Side-chain recognition of a tail assembly chaperone by an antibody Fv

The target was a tail assembly chaperone from Schleiferilactobacillus harbinensis, or possibly one domain of it. Its site comprised a helical surface and an adjoining loop.

Target sequence: MEFTQIDASVLEISKPVSVPLTQGNVRKSMGIMREIAKAQLGAEEPDKISAADQDGETAEIKQTIAGLDAQLKIFDDVNDYVIDVLKLTKHQQQKLDDITFTQLTELAGSIAAHILGIADTQPTEDDQKSNGQ

Starting Fv: VH: EVQLQQSGAELVKPGASVKLSCKASGYTFTRYAIHWVKQRPGQGLEWIGLIFPGGGKTYYNEKFKTRATLTVDKSSSTAYMQLSSLTSEDSAVYYCARSLSYYDFNAMKVWGTGTTVTVSS VL: QIVLTQSPALMAASPGEKVTITCSVSSSIDSDVLHWYQQKSETSPKPWIYGASDLLSGVPIRFSGSGSGTSYSLTISSLEAEDAATYYCQQGDGFTYTFGGGTKLEIK

In silico complex, binder last:
């Protein structure tokens, strides 16, 4: 059984949490990455937007509503994902109430990236330079 | 402003290799995936693969997996694609494209200008 | 490999007409990973519609996208001359992506 190590210090867990690279965890991680992307779309589009689009009023309204709906759902889904994948105890779950939405989504994104094998791991410069295998 | 500047046109012989470059600017290079896409003259887009510059992880279209190699140089914010065993079917414009976000790496938002590769005997 | 089939491959329409182009997907995917690009002659593709239905910034509201599962479409409610381009759908399921063959839209 292969495992990955997760830095969950934002939840006051001082040692890395070992998570198995199961098919179930991979599927959950792909799903949560898409959900986080929807929330980030609401924040990172130039919803700020803009000016340039003469017909943008309806598109901006539609994106705003979709962004709010996605954020409401993603809060619950990201909490459930972190609890389930890290196997948090009831005491550790209470720590989720003490972090920001941004911290929560960054933690979930980090968990998913490690499980999917796309995390930014920074061994020595030479290791990274040699190639990405 | 986010930009991807691609290297200039290449004229190569059949059987040779080519290494194309894609220099990124205006954003944190290690936070976004880089895709590579082929377009033959008058034809559609064909996905070659992607690289995550932070960790160097790569994924390939099976059609290209044995001939294409994606790499990055983090110090110069440059992505590379090497394509070997070239044939006339490889004559095309090759684009690099940056993903929409860290989390939404499956969508291509910022496209490079393209590099034309011509394979001729 | 997931195959995307666009229809029609080529069409022409007059300004003011409603235009619909389709993207058929060989197996069911999440609409959130179905994207559309616009490409004009001699230029790089531009992102156009994200996640089947979300217009990117700068895309005129006469464009819309819809669909789920295996069937997706891009619609222009009232065609403008500047809409002449080739439109590509793209699926982003997992880590292996594919494009549709493209639909070239010309103005009569």
């Amino acid at each position: 059984m292969e495992f990955t190590q997760i830095d969950a210090s934002v939840l006051e867990i001082s040692k890395p949490v070992s998570v198995p690279l199961t098919q179930g965890n991979v599927r959950k991680s792909m799903g949560i990455m898409r959900e986080i992307a929807k929330a980030q779309l609401g924040a990172e589009e130039p919803d700020k937007i803009s000016a340039a689009d003469q017909d943008g009023e309806t598109a901006e309204i539609k994106q705003t509503i979709a962004g709010l709906d996605a954020q409401l759902k993603i809060f619950d889904d990201v909490n459930d994902y972190v609890i389930d994948v890290l196997k948090l105890t009831k005491h550790q779950q209470q720590k989720l109430d003490d972090i920001t939405f941004t911290q929560l989504t960054e933690l979930a994104g980090s968990i998913a990236a490690h499980i999917l094998g796309i995390a930014d791991t920074q061994p020595t410069e030479d290791d990274q330079k040699s190639n990405g295998q | 402003e986010v930009q991807l500047q691609q290297s200039g046109a290449e004229l190569v012989k059949p059987g040779a290799s080519v290494k194309l470059s894609c220099k990124a600017s205006g954003y944190t290079f290690t936070r976004y995936a880089i895709h590579w896409v082929k377009q033959r003259p008058g034809q559609g887009l064909e996905w070659i693969g992607l690289i995550f510059p932070g960790g160097g992880k790569t994924y390939y279209n099976e059609k290209f997996k044995t001939r294409a190699t994606l790499t990055v140089d983090k110090s110069s914010s440059t992505a590379y694609m090497q394509l070997s065993s070239l044939t006339s079917e490889d004559s095309a414009v090759y684009y690099c494209a940056r993903s929409l976000s860290y989390y939404d790496f499956n969508a291509m938002k910022v496209w490079g200008t393209g590099t034309t590769v011509t394979v001729s005997s | 490999q997931i195959v995307l089939t666009q229809s029609p491959a080529l069409m022409a329409a007059s300004p003011g007409e409603k235009v619909t182009i389709t993207c058929s997907v060989s197996s069911s995917i999440d609409s959130d990973v179905l994207h559309w690009y616009q490409q004009k002659s001699e230029t790089s593709p531009k992102p156009w519609i994200y996640g089947a239905s979300d217009l990117l910034s700068g895309v005129p509201i006469r464009f819309s996208g819809s669909g789920s599962g295996t069937s997706y479409s891009l619609t222009i409610s009232s065609l403008e001359a500047e809409d002449a381009a080739t439109y590509y759908c793209q699926q982003g399921d997992g880590f292996t992506y594919t494009f549709g063959g493209g639909t070239k839209l010309e103005i009569k």

Antibody residues are marked HC (heavy chain) or LC (light chain) and numbered sequentially along each chain; unmarked residues are the target's. All structures were models, and every effect on binding was computed rather than measured.

At the start, the third HC loop lay against Met33, Ile36, Ala37 and Gln40. HC Phe52, HC Phe105 and LC Phe95 gathered around Ile118, while LC Asp30 and LC Asp32 paired with Arg34 and Lys38. Each mutant was built on, and compared with, the best design so far, called the working design.

The first swap was HC glycine 55 to alanine, where the glycine had only grazed Ala119, Asp120 and Thr121. The modelled interface improved greatly, and the swap was kept. The alanine packed on Ile118 and the pose shifted, giving hydrogen bonds from HC Thr30 to Asp120 and between the backbones of HC Gly54 and Thr121, though HC Tyr59 lost its bond to Leu116. A methyl group probably sufficed to seat the two loops together.

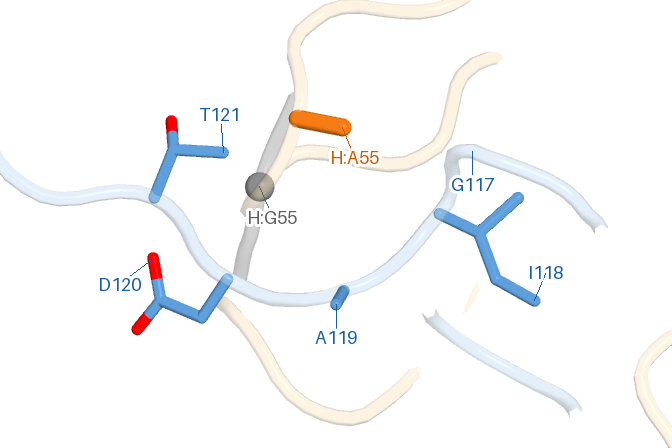
HC glycine 55 to alanine beside target residues Gly117 to Thr121, with the old side chain gray, the new one orange and the target blue. Each close-up shows one of several predicted models, with close polar atoms joined by dashes; the description keeps to bonds found in a majority of the models.

Next came HC tyrosine 103 to phenylalanine with LC serine 57 to alanine. The tyrosine had rested on Met33, Ile36, Ala37, Gln40 and Gly109 and hydrogen-bonded to the Thr105 backbone; the serine's backbone had bonded to Glu45. This mutant ranked better and became the working design. Both bonds disappeared, but the ring retained its packing. That largely nonpolar patch may not have needed a hydroxyl, although neither swap was tested alone.

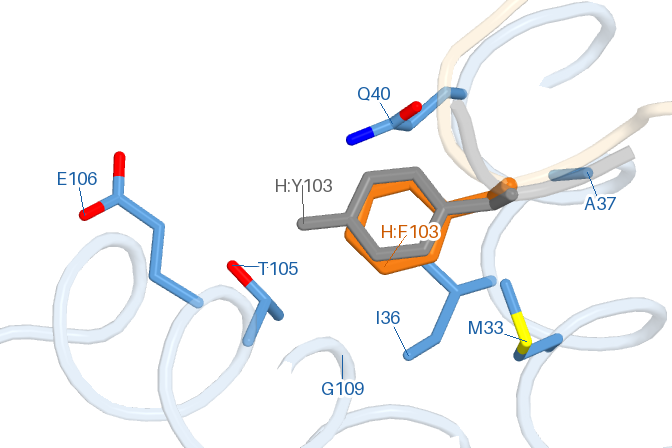
HC tyrosine 103 to phenylalanine among Met33, Ile36, Ala37, Gln40, Thr105 and Gly109.

One mutant combined HC tyrosine 102 to phenylalanine, HC lysine 109 to glycine and LC alanine 57 to serine. Only the tyrosine had held a steady contact, with Gly109. The mutant ranked worse and was dropped. The phenylalanine added Met33 to its neighbors while LC Asp32 lost its packing on Arg34, changes that did not clearly explain the result.

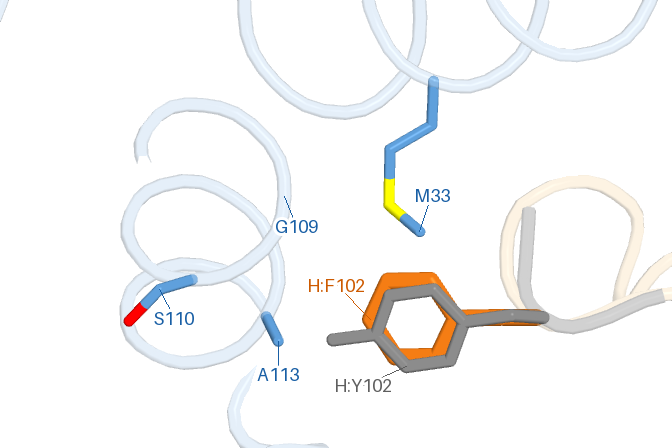
HC tyrosine 102 to phenylalanine near Met33, Gly109, Ser110 and Ala113.

HC alanine 55 to glutamine, HC phenylalanine 105 to tryptophan and LC tyrosine 50 to valine were tried together. The alanine had touched Ile118, the phenylalanine Met33 and Ile118, and the tyrosine Leu41. Predicted binding was far worse, and no reliable pose emerged. Crowding around Ile118 or lost cover on Leu41 could have been responsible.

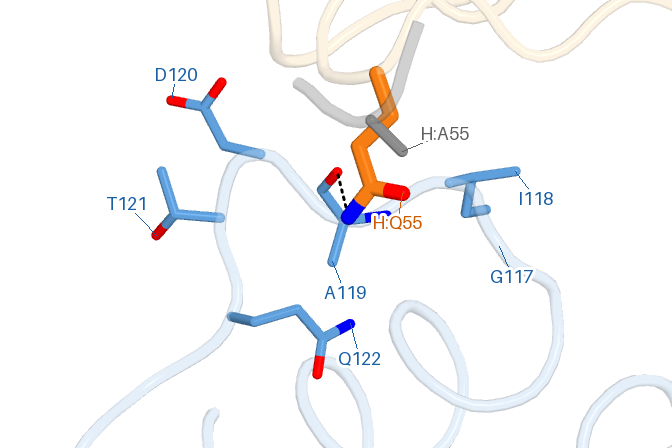
HC alanine 55 to glutamine beside the loop from Gly117 to Gln122.

Three conservative swaps followed: HC serine 101 to threonine, LC valine 33 to alanine and LC leucine 56 to isoleucine. The valine had packed on Arg34, while the serine had brushed Ala37 and the leucine Leu41. The mutant ranked far worse. The Fv could not be placed with confidence, so the cause remained open.

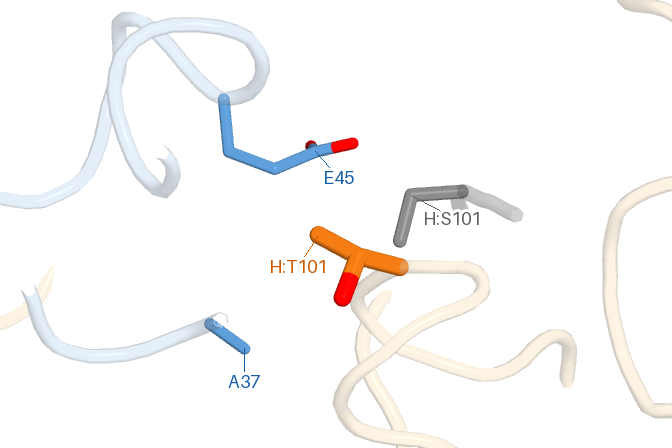
HC serine 101 to threonine with Ala37 and Glu45.

HC glycine 54 to serine altered the residue whose backbone bonded to that of Thr121. The swap was predicted to be harmful. The serine bonded to the Asp120 backbone instead, and in the shifted pose HC Thr30 lost its hold on Asp120. This close approach apparently left little room for a side chain.

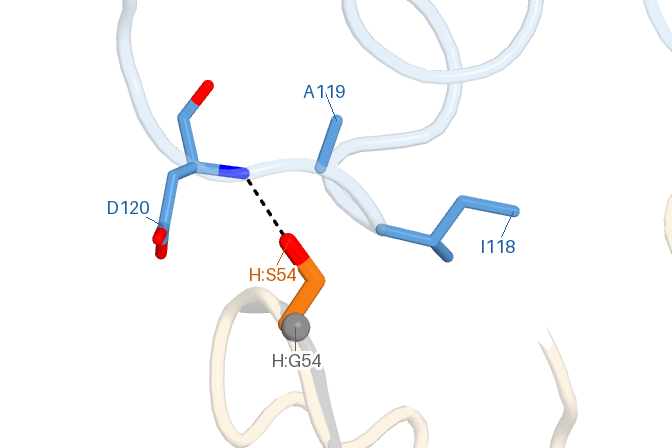
HC glycine 54 to serine near Ile118, Ala119 and Asp120, with the old binder laid onto the new pose.

Another mutant carried HC tyrosine 102 to threonine, LC tyrosine 50 to phenylalanine and LC glycine 94 to methionine. The tyrosines had lain against Gly109 and Leu41 respectively, and the glycine had skimmed Met30. The modelled interface deteriorated sharply. The methionine packed on Met30, but the threonine and phenylalanine made only glancing contacts. The pose moved, and Asp120 lost its packing with HC Thr30 and its salt bridge to HC Lys74. The new contact seemingly could not offset these losses.

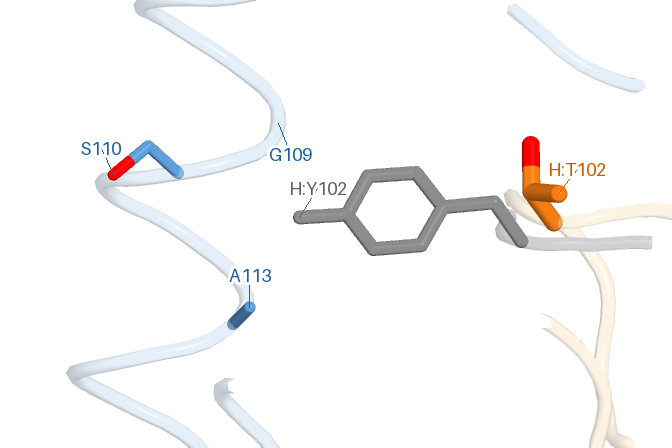
HC tyrosine 102 to threonine near Gly109, Ser110 and Ala113.

LC aspartate 30 to histidine changed a residue that now made only slight contact with Arg34. The swap was predicted to be harmless, but brought no gain and was not kept. The histidine met Arg34 just as lightly.

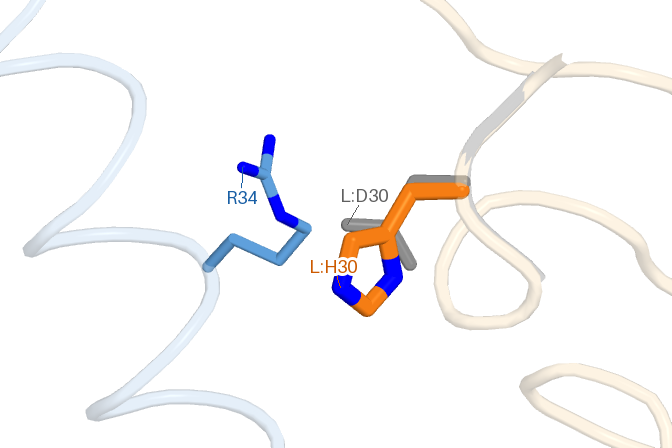
LC aspartate 30 to histidine beside Arg34, with the old binder laid onto the new pose.

The same loose contact was the site of LC aspartate 30 to serine. This mutant ranked about level with the working design, which stayed unchanged. Serine also merely grazed Arg34, suggesting that the charge here contributed little in this pose.

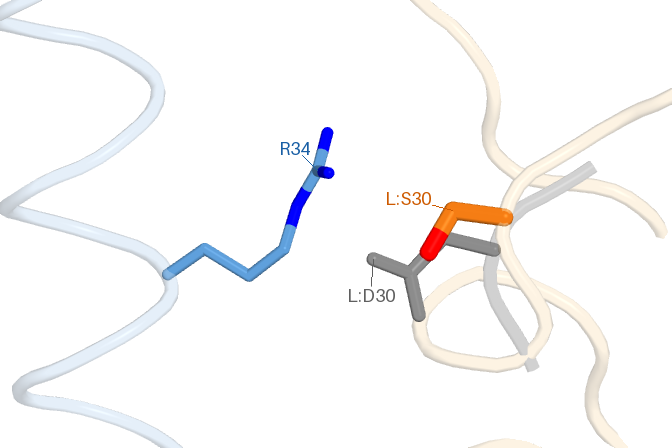
LC aspartate 30 to serine beside Arg34.

HC glycine 54 to tyrosine was paired with LC valine 33 to proline, at positions that had engaged the Thr121 backbone and Arg34 respectively. The pair was predicted to be very harmful. The proline still met Arg34, the tyrosine lay on Ala119 and Asp120, and LC Tyr50 reached Lys38. However, the pose shifted, parting HC Thr30 from Asp120 and HC Ala55 from Ile118. This echoed the serine mutant, though the proline may have shared the blame.

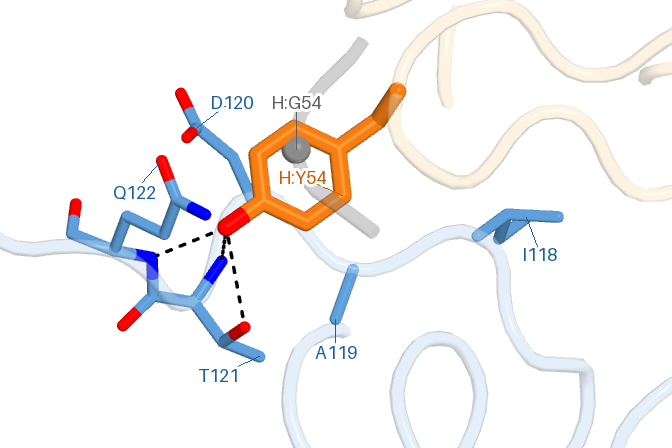
HC glycine 54 to tyrosine against the loop from Ile118 to Gln122.

HC tyrosine 102 to phenylalanine returned, now with LC aspartate 54 to isoleucine and LC tyrosine 97 to valine. The HC tyrosine had packed on Gly109, the aspartate had brushed Leu41, and the LC tyrosine had lacked a steady partner. The modelled interface improved, and all three swaps entered the working design. In a shifted pose, the phenylalanine covered Met33 and Gly109, while neither new LC residue held a contact. Since the same ring had appeared in a poorer mutant, its packing alone could not explain the gain.

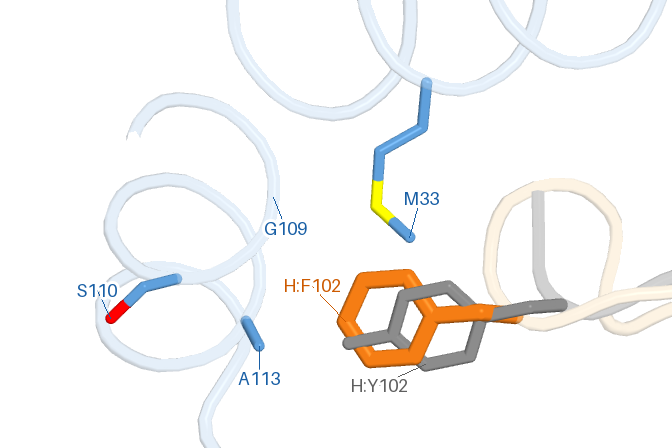
HC tyrosine 102 to phenylalanine with Met33, Gly109, Ser110 and Ala113.

Then came HC alanine 55 to asparagine, HC phenylalanine 103 to glutamine and LC leucine 55 to histidine. The alanine had rested on Ile118, the phenylalanine on Met33, Ile36, Ala37 and Gln40, and the leucine lightly on Lys48. The mutant was predicted to bind far worse. The asparagine bonded to the Gly117 and Ala119 backbones, the glutamine fell short of Gln40, and the histidine stayed marginal. The pose shifted, and although HC Phe102 gained Ala113 and Ile118, the bonds to Asp120 and Thr121 from HC Thr30 and HC Gly54 broke. Polar amides were probably poor substitutes for nonpolar packing.

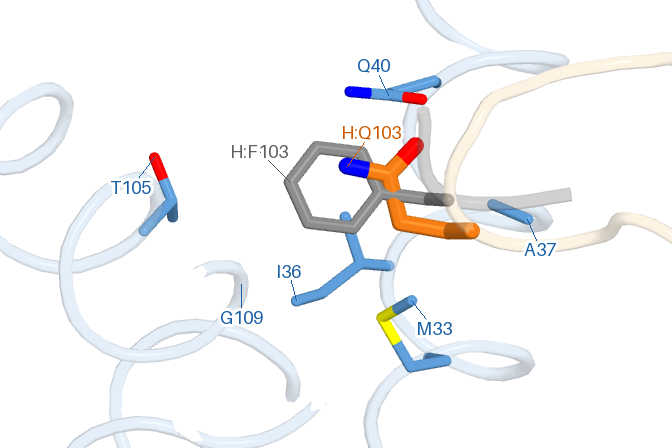
HC phenylalanine 103 to glutamine among Met33, Ile36, Ala37, Gln40, Thr105 and Gly109.

HC lysine 109 to glycine and LC alanine 57 to serine were revisited as a pair, neither old residue having a steady contact. Predicted binding was essentially unchanged, and the pair was left out. The serine grazed Glu45, and HC Phe105 slipped off Met33. The swaps' earlier poor showing thus seemed to depend on the surrounding sequence.

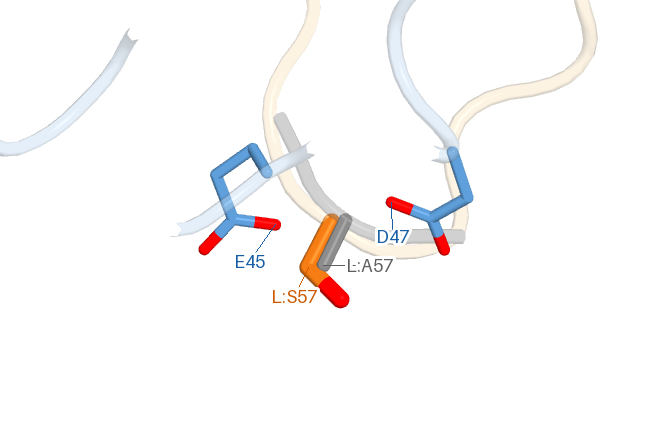
LC alanine 57 to serine near Glu45 and Asp47, with the old binder laid onto the new pose.

HC arginine 31 to serine accompanied HC serine 101 to tyrosine and LC leucine 55 to glycine. The arginine had formed a salt bridge with Glu106; the serine had just reached Ala37, and the leucine Lys48. The mutant ranked far worse and gave no trustworthy pose. Loss of the charge pair or crowding by the tyrosine were plausible causes.

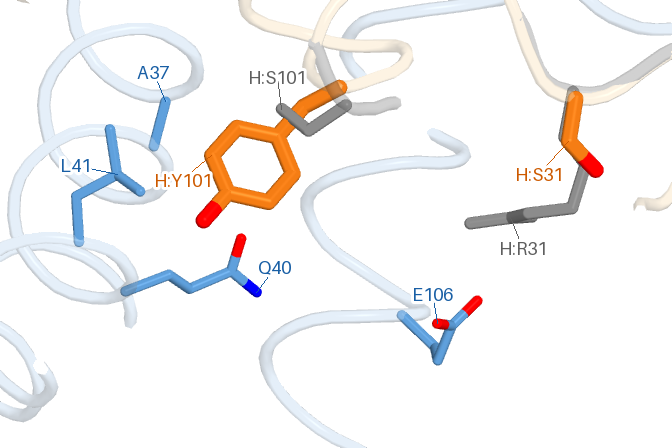
HC serine 101 to tyrosine and HC arginine 31 to serine near Ala37, Gln40, Leu41 and Glu106, with the mutant laid onto the earlier design's pose.

A further mutant joined HC phenylalanine 105 to methionine, LC aspartate 30 to leucine and LC tyrosine 50 to glutamate. The phenylalanine had spanned Met33 and Ile118, the aspartate had regained its salt bridge with Arg34, and the tyrosine had covered Leu41. The modelled interface deteriorated. Leucine and glutamate packed on the old partners, but the methionine found no steady contact, and HC Gly54 lost a bond to Thr121. Given the earlier tolerance at LC 30, the missing ring and the charge beside Leu41 were likelier causes.

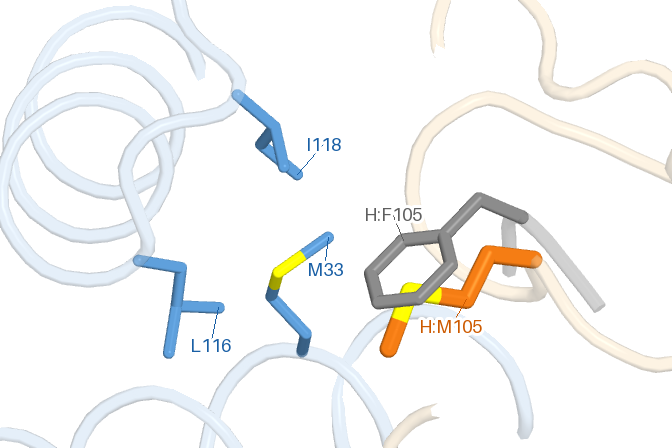
HC phenylalanine 105 to methionine near Met33, Leu116 and Ile118.

HC serine 101 to aspartate and LC leucine 55 to aspartate replaced residues in faint contact with Ala37 and Lys48 respectively. The mutant was predicted to bind worse. LC Asp55 formed a salt bridge with Lys48, on which LC Ile61 also packed, while HC Asp101 skimmed Ala37 and Gln40. The cost of stripping water from an unpaired carboxylate may have outweighed the new bridge.

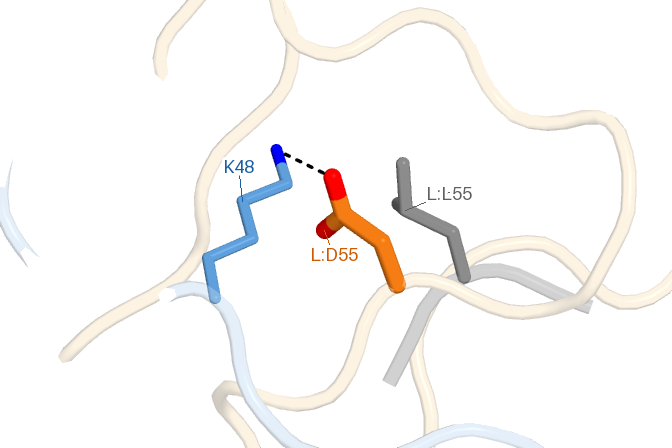
LC leucine 55 to aspartate beside Lys48.

The best design overall carried HC Ala55, HC Phe102, HC Phe103, LC Ile54, LC Ala57 and LC Val97. It ranked far better than the start, and its interface was predicted with confidence.

Final Fv: VH: EVQLQQSGAELVKPGASVKLSCKASGYTFTRYAIHWVKQRPGQGLEWIGLIFPGAGKTYYNEKFKTRATLTVDKSSSTAYMQLSSLTSEDSAVYYCARSLSFFDFNAMKVWGTGTTVTVSS VL: QIVLTQSPALMAASPGEKVTITCSVSSSIDSDVLHWYQQKSETSPKPWIYGASILLAGVPIRFSGSGSGTSYSLTISSLEAEDAATYYCQQGDGFTVTFGGGTKLEIK

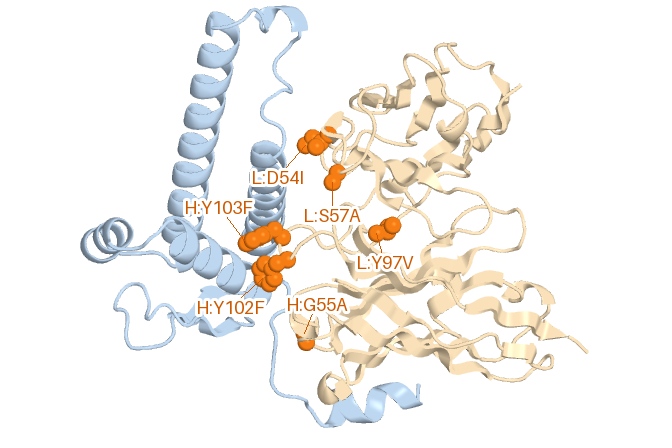
The final complex, with the target pale blue, the binder pale orange and side chains that differ from the start as orange spheres.

The predictions favored aromatic rings at HC 102, 103 and 105 over the surface around Met33, with HC Phe52 on Ile118, LC Phe95 on Met30 and Leu116, and LC Tyr50 on Leu41. Along the target's loop they favored glycine at HC 54 and alanine at HC 55, the only swap to help on its own, which let HC Thr30 and the HC Gly54 backbone engage Asp120 and Thr121. Complementary charges completed the modelled interface: HC Arg31 with Glu106, HC Lys74 with Asp120, LC Asp32 with Lys38, and LC Asp93 and the more replaceable LC Asp30 with Arg34. The predictions argued against larger side chains at HC 54 and HC 55. Less certainly, since these swaps came in groups, they also disfavored giving up the rings or replacing HC Ser101, LC Val33, LC Tyr50 or LC Leu55.